Designing a minibinder for a Xanthomonadales antitoxin

The chemical problem at this site was that arginines sat right beside exposed aromatic and aliphatic side chains. A binder had to cover nonpolar surface while accommodating positive charges that are costly to take out of water. The target was an antitoxin protein from Xanthomonadales with an Xre/MbcA/ParS-like toxin-binding domain.

Target sequence: MNESGDSDDRARGGRTSVFHTARRRREQLLARGWPTAQDLAELLTGHGLTPDVAALRESGALLGAWSAADRAFVYPDCQFDREGHLLSAIRPLLTMLPAGGDPGGWRRVFWLYGPRDALDGQTPAHWLSRDPDRVLALAQLEFGVPAPRT

Starting binder, a helical protein of 91 residues: SFDFSDEEFIDEILGALEFLASQYPRLREIMDRFFKAVKRGNLSDEELRRLIERFREDLRRFFEENGLLDPEVERELREFFRVLIKKMIEN

The two are predicted to dock like this:
């Protein structure tokens, strides 16, 4: 057994860098196969013309996640119900989430897919279709102004 | 439009910081302080530079105190702030 001491422990520490972890998580999320703009156009209009999905994203009505590999936006599927309709909670949610410095959408995506103790260890994305008011309340608590009734 | 590689890099690092902020309330506070101050606007270049330097110092201390600072994180943070200054001050 030829152990040269502590160098292996140091190398393992470097490989667990938080930014490498975030890169792997980003790749995991993209591997879920989120719809493209064309996929959404087909879903929303049946077999018709592509609607202006980019305009929806740019107006804050829809969250896109930039795929560097595809050089295109893809659209996190937590935003849609089982019938493919955009959840009504998305626009108010995106209004509350931080927008500055987030042209690729990944700051908001990581907020959506980050586990929370306040959500029983689940993500906002998990609850968005199941209990959207719970997600909106969390976003309001973290980023909003105090609610008028309190 | 902008240099996508710089925007992709900034987005990647902010995404990582947002992920960590879900687990570290102090990181949430550091990020909120910086972004709320920037959002108010009407900052001189000197005021913005001081905000960015405070943000850098707060992040470095946070990573160090929580055992998250290693040479790779140091390199990434240095590059992040170089690009951030380029985009926000040197336009």
């Amino acid at each position: 057994m030829n152990e040269s001491g502590d160098s292996d422990d140091r190398a393992r520490g470097g490989r667990t860098s938080v930014f490498h972890t975030a890169r792997r998580r980003r790749e995991q999320l993209l591997a879920r196969g989120w719809p493209t703009a064309q996929d959404l156009a087909e879903l929303l209009t049946g077999h018709g013309l592509t609607p202006d999905v980019a305009a929806l994203r740019e107006s804050g009505a829809l969250l896109g996640a930039w795929s560097a590999a595809d050089r295109a936006f893809v659209y996190p599927d937590c935003q849609f119900d089982r019938e493919g309709h955009l959840l009504s909670a998305i626009r108010p949610l995106l209004t509350m989430l931080p927008a500055g410095g987030d042209p690729g959408g990944w700051r908001r995506v990581f907020w959506l897919y980050g586990p929370r103790d306040a959500l029983d260890g689940q993500t906002p994305a998990h609850w968005l279709s199941r209990d959207p008011d719970r997600v909106l309340a969390l976003a309001q608590l973290e980023f909003g102004v105090p609610a008028p009734r309190t | 439009s902008f240099d996508f590689s710089d925007e992709e890099f900034i987005d990647e690092i902010l995404g990582a910081l947002e992920f960590l902020a879900s687990q570290y309330p102090r990181l949430r506070e550091i990020m909120d302080r910086f972004f709320k101050a920037v959002k108010r606007g009407n900052l001189s270049d000197e005021e913005l530079r001081r905000l960015i330097e405070r943000f850098r110092e707060d992040l470095r201390r946070f990573f160090e105190e929580n055992g998250l600072l290693d040479p790779e994180v140091e390199r990434e943070l240095r590059e992040f702030f170089r690009v951030l200054i380029k985009k926000m001050i040197e336009n």

All structures were computed, and every change in binding came from a model's assessment of the predicted interface, with nothing measured. Each mutant was compared with the parent sequence, meaning the best design up to that point. Substitutions always refer to the binder.

1. The first mutant combined G15I, in helix 1, with D70E, in a loop. Gly15 had only grazed the target's Trp106, Arg107 and Phe110, and Asp70 had brushed its Ser17. The pair was favored by the calculation and became the parent sequence. In a shifted pose, Ile15 nestled against the target's Arg26, Pro103, Trp106 and Phe110, while Glu70 stayed peripheral. Isoleucine plausibly filled a space that glycine had left empty, although the substitutions were not tested separately.

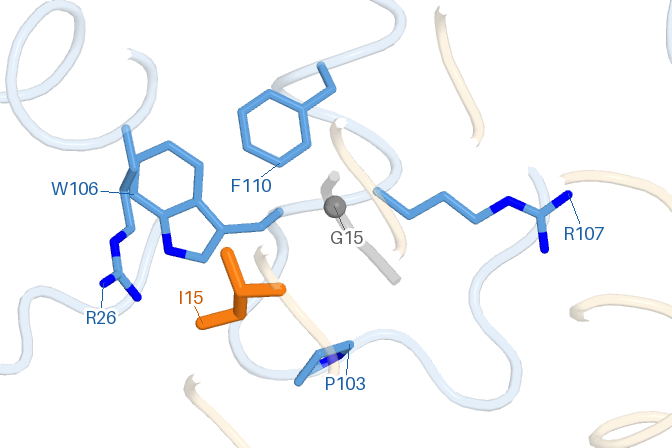
G15I near the target's Arg26, Pro103, Trp106, Arg107 and Phe110, with the old side chain in gray, the new one in orange and target residues in blue. In every panel, a dashed line is a polar contact in that particular model; the text goes by what most predictions agree on, which may be fewer bonds.

2. L77H replaced a helix 4 leucine that rested on the target's Phe19. The mutant ranked about level with the parent sequence and was not kept. His77 found no lasting partner on the target. Several other binder residues also surrounded that ring, which may have made the leucine dispensable.

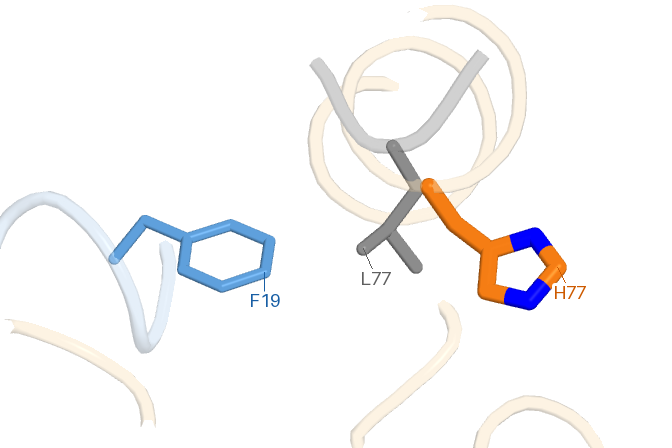
L77H beside the target's Phe19.

3. F35M altered a helix 2 residue lying against the target's Gly101. Predicted binding was essentially unchanged, so Phe35 stayed. Methionine scarcely reached Gly101, suggesting that this contact contributed little.

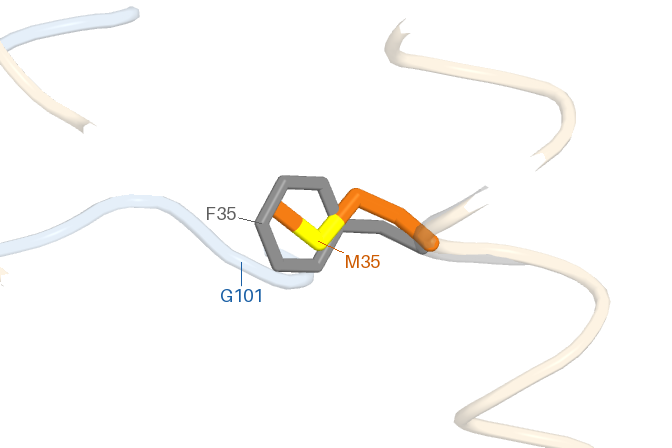
F35M beside the target's Gly101.

4. Next came I15P with E70D. Ile15 had been seated among the target's Arg26, Pro103, Trp106 and Phe110, whereas Glu70 only skimmed its Arg15. This mutant was strongly disfavored, and the model could not place it reliably. Proline was the likelier cause, since it lacks the backbone NH that a helix needs, and the starting design had docked with Asp70.

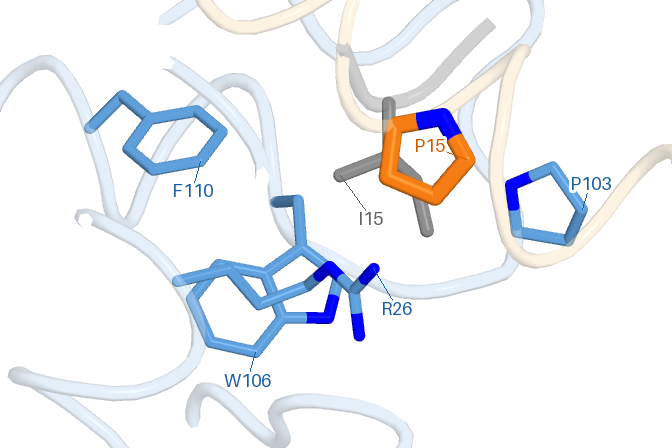
I15P among the target's Arg26, Pro103, Trp106 and Phe110.

5. D32Q removed the charge from a helix 2 aspartate that formed a salt bridge with the target's Arg107. The substitution was predicted to diminish binding sharply, and no trustworthy pose emerged. Glutamine can hydrogen-bond but cannot balance an arginine's charge, so the ion pair probably helped anchor the binder.

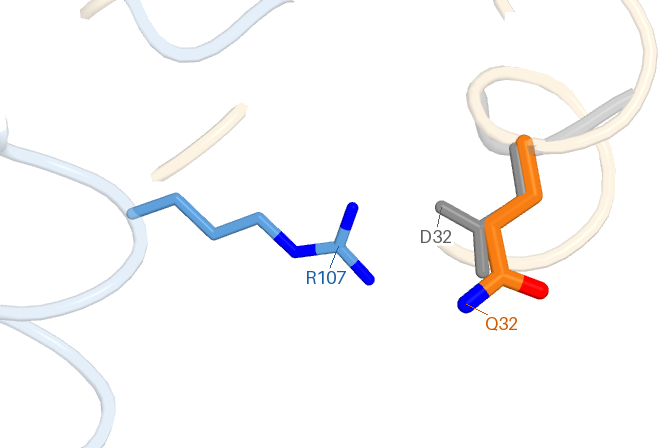
D32Q near the target's Arg107, with the mutant laid onto the parent's pose.

6. E70Y put an aromatic ring in the binder's loop, where glutamate had made only glancing contact with the target's Arg15. It ranked worse and was dropped. Tyr70 brushed the target's Arg10 and Thr16, while the binder's Leu20 and Phe63 lost touch with the target's Phe19 and Val18. Those same losses had been harmless with L77H, so the contacts did not clearly explain the result.

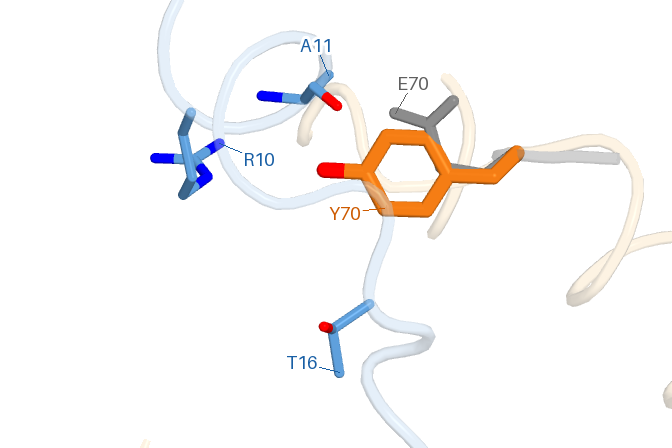
E70Y near the target's Arg10, Ala11 and Thr16, with the parent laid onto the mutant's pose.

7. F19Y added a hydroxyl to the binder's Phe19, a helix 1 residue packed against the target's Ala22, Arg25 and Phe110. The calculation showed no real preference, and the parent sequence stood. Tyrosine kept the same partners, so the ring apparently did the work and the hydroxyl was merely tolerated.

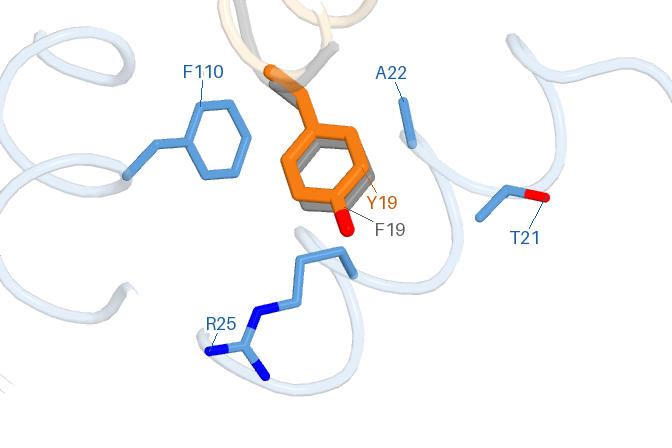
F19Y against the target's Thr21, Ala22, Arg25 and Phe110.

8. F19H changed that same ring, together with R28Y in helix 2, where arginine had leaned on the target's Arg107 despite their like charges. The mutant was expected to be a much weaker binder. His19 retained the old neighbors, and Tyr28 touched the target's Pro98, Arg107 and Phe143, hydrogen-bonding to the Pro98 backbone. However, the pose shifted, taking the binder's Leu14 and Ile15 off the target's Pro103 and its Glu12 off Arg26. That displacement may have been the cost, but it could not be assigned to either substitution alone.

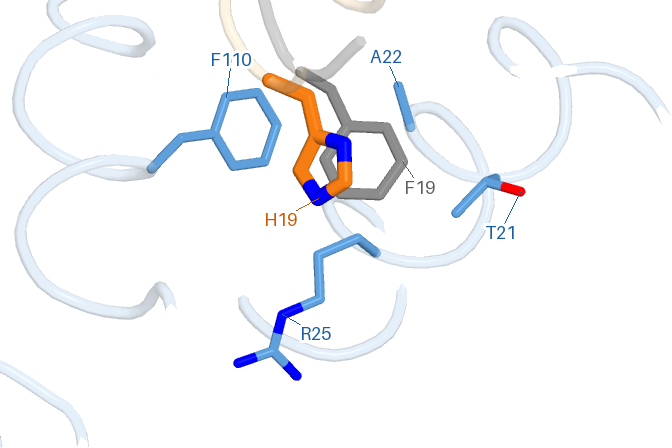
F19H against the target's Thr21, Ala22, Arg25 and Phe110.

9. R28E reversed the charge of the binder's arginine lying against the target's Arg107. The result ranked far worse, with no dependable docking geometry. Simple charge matching would have suggested a gain, and the contacts offered no explanation. Perhaps Arg28 supported the binder's own Asp32, a helical turn away, which glutamate would instead repel.

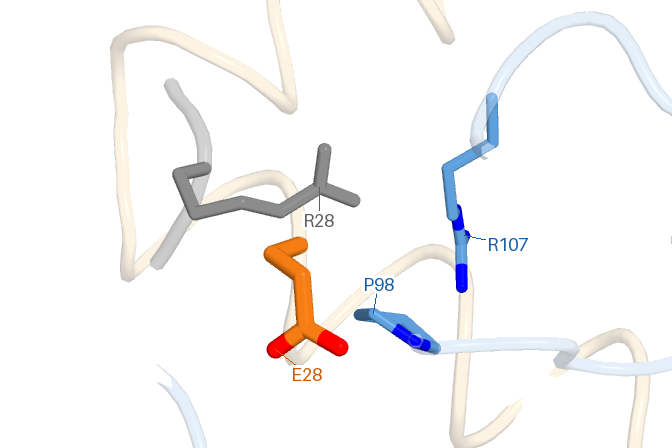
R28E near the target's Pro98 and Arg107.

10. E18F replaced a helix 1 glutamate that lay against the target's Arg107, without a salt bridge in this parent. It was predicted to boost binding and was carried forward. Phe18 kept that neighbor and also covered the target's Gly101 and Pro103, while the binder's Arg28 reached Phe143. A flat ring can lie against glycine, proline and arginine alike, and probably buried this surface better than a carboxylate could.

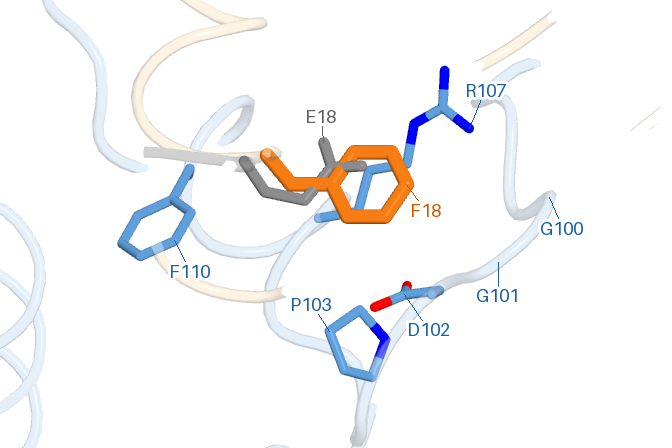
E18F beside the target's Gly100 to Pro103 loop, Arg107 and Phe110.

11. D32Y placed an aromatic side chain where aspartate had paired with the target's Arg107. The calculation disfavored it heavily. Tyr32 settled against the target's Pro98 and Phe143 and hydrogen-bonded to the latter's backbone, and the binder's Arg28 gained a salt bridge with the target's Glu142. These additions apparently could not replace the ion pair with Arg107, in keeping with D32Q.

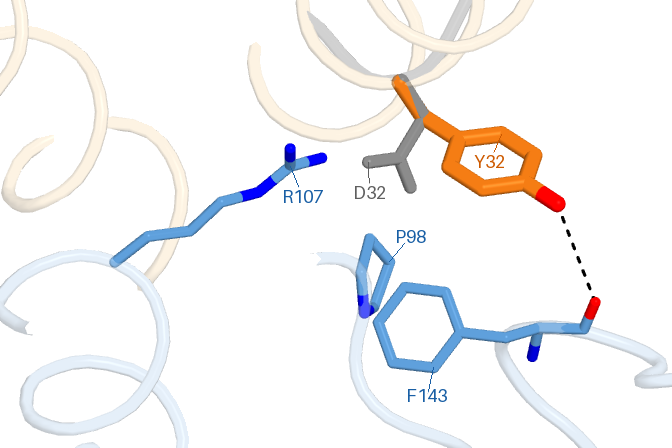
D32Y near the target's Pro98, Arg107 and Phe143, with the parent laid onto the mutant's pose.

12. I15G and F18E restored the starting residues at these helix 1 positions. Ile15 had contacted the target's Arg26, Pro103, Trp106 and Phe110, and Phe18 its Gly101, Pro103 and Arg107. The double reversion ranked far below the parent sequence. The pose moved, Gly15 hardly met the target, and the binder's grip on Pro103 was lost. Glu18 did form a salt bridge with Arg107, but this seemed a poor exchange for the nonpolar packing.

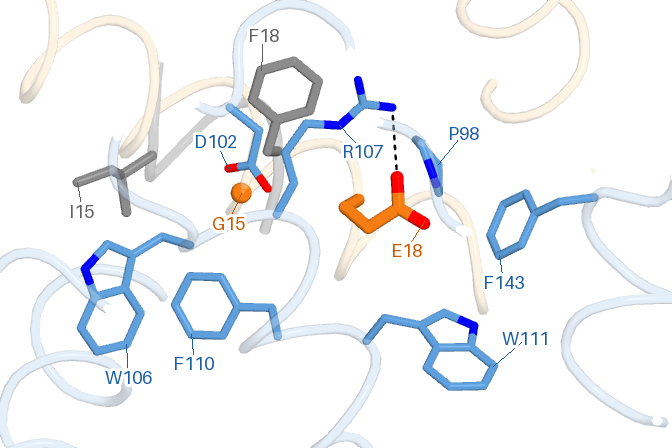
I15G and F18E near the target's Asp102, Trp106, Arg107, Phe110 and surrounding residues.

13. E12M was combined with F18E. Glu12, in helix 1, had formed salt bridges with the target's Arg23 and Arg26, while Phe18 covered its Gly101, Pro103 and Arg107. Much weaker binding was predicted, and the model settled on no convincing complex. An earlier parent with Glu18 had docked and differed from this mutant only at position 12. That implicated methionine in the lost pose, presumably because it could not pair with the arginines.

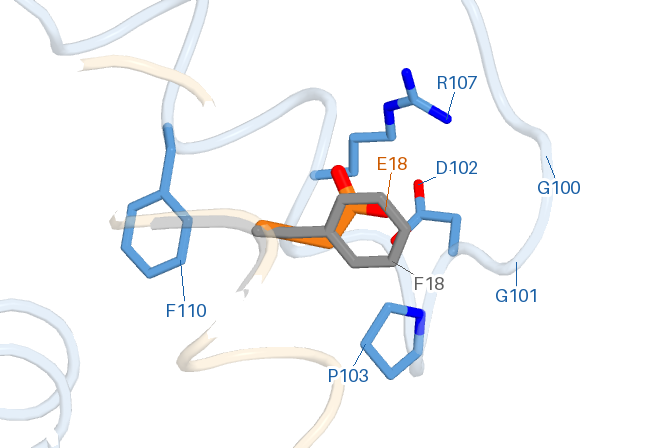
F18E near the target's Gly100 to Pro103 loop, Arg107 and Phe110, with the mutant laid onto the parent's pose.

14. I15T came with F19Y. The binder's Ile15 had touched the target's Arg26, Pro103, Trp106 and Phe110, and its Phe19 the target's Ala22, Arg25 and Phe110. The combination was expected to be a weaker binder and was set aside. Thr15 hydrogen-bonded to Arg26 but no longer reached Pro103 or Trp106, while Tyr19 kept the old contacts and added the target's Thr21. Since F19Y alone had been neutral in an earlier parent, the smaller, more polar threonine was the likelier liability.

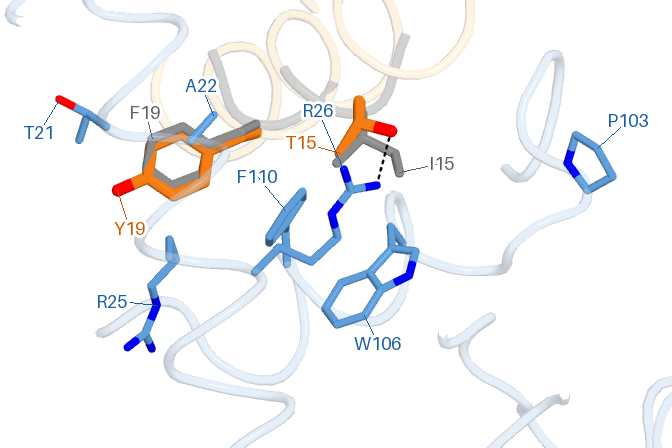
I15T and F19Y among the target's Thr21, Ala22, Arg25, Arg26, Pro103, Trp106 and Phe110.

15. E12D shortened the acidic side chain that bridged the target's Arg23 and Arg26. This mutant ranked better and became the parent sequence. Asp12 preserved the salt bridges and also packed against Arg23. Farther away, the binder's Glu72 gained a hydrogen bond to the target's His20, and its Glu70 settled on the target's Ser17. The shorter side chain may have allowed a closer fit with the same charge.

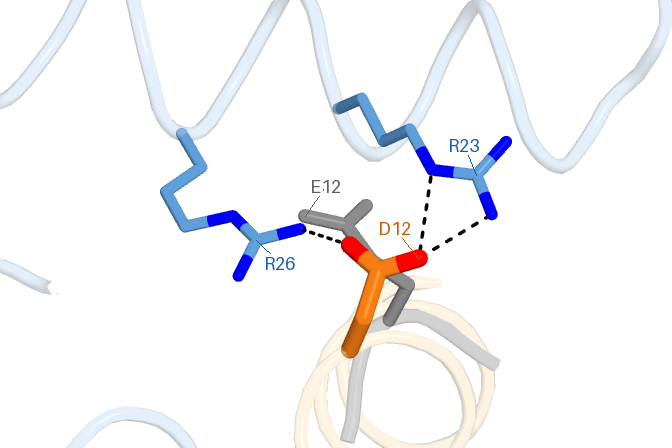
E12D with the target's Arg23 and Arg26.

16. D12E was paired with A16N, also in helix 1. Asp12 had engaged the target's Arg23 and Arg26, and Ala16 sat against the target's Phe19. Binding was predicted to stay much the same, and neither substitution was adopted. Glu12 bridged only to Arg26, while Asn16 touched the target's Phe19 and Ala22. The extra contact may have offset the return to glutamate, though asparagine was never tested alone.

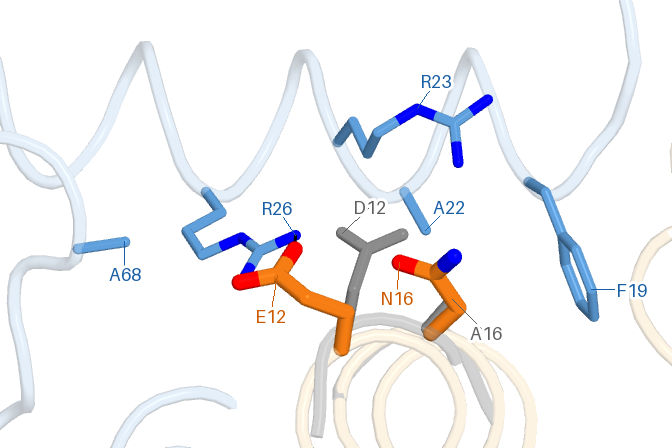
D12E and A16N near the target's Phe19, Ala22, Arg23 and Arg26.

17. E70V swapped the loop glutamate, now resting on the target's Ser17, for a small hydrophobic residue. The ranking hardly moved, and Glu70 was retained. Val70 only grazed the target's Arg15 and Ser17, and the binder's Val73 picked up contact with Ser17. A negative charge therefore seemed unnecessary at this edge of the interface.

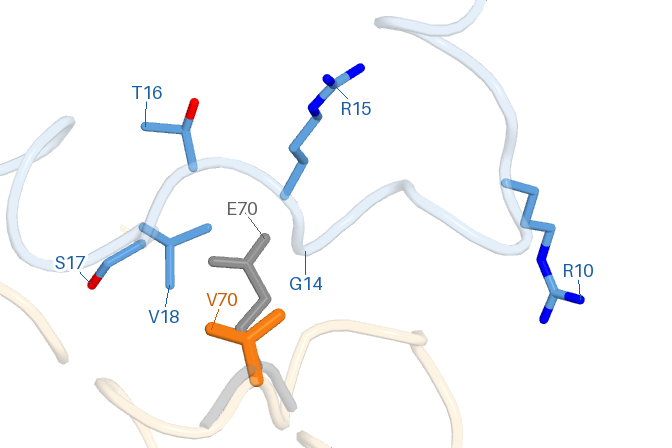
E70V near the target's Arg10 and Gly14 to Val18.

The best design overall was mutant 15, carrying E12D, G15I, E18F and D70E. It ranked far better than the starting binder, and its interface was predicted with confidence.

Final sequence: SFDFSDEEFIDDILIALFFLASQYPRLREIMDRFFKAVKRGNLSDEELRRLIERFREDLRRFFEENGLLEPEVERELREFFRVLIKKMIEN

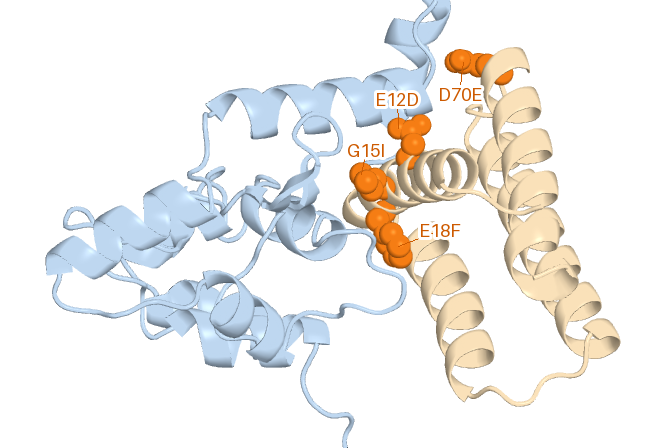
The final complex, with the target in pale blue, the binder in pale orange and the side chains that differ from the start as orange spheres.

Taken together, the predictions favored a nonpolar face on the binder's helix 1, flanked by well-placed acids. At position 15 they favored isoleucine, reaching the target's Pro103, Trp106 and Phe110, and at 18 a phenylalanine over the target's Gly101, Pro103 and Arg107. Position 19 accepted phenylalanine or tyrosine against the target's Ala22, Arg25 and Phe110. Position 12 called for an acid, preferably aspartate, facing the target's Arg23 and Arg26, and position 32 for an aspartate facing Arg107. The binder's Phe35, Leu77 and Glu70 were more forgiving, although tyrosine at 70 was disfavored.

The changes to avoid, according to the calculation, were neutralizing the acid at 12 or 32 and reversing the charge of the binder's Arg28. Mutants with glycine, proline or threonine at 15 also ranked poorly, though each carried a second substitution. Nor was every target arginine best met with an acid: near Arg107, the predictions favored a carboxylate at position 32 but an aromatic ring at 18.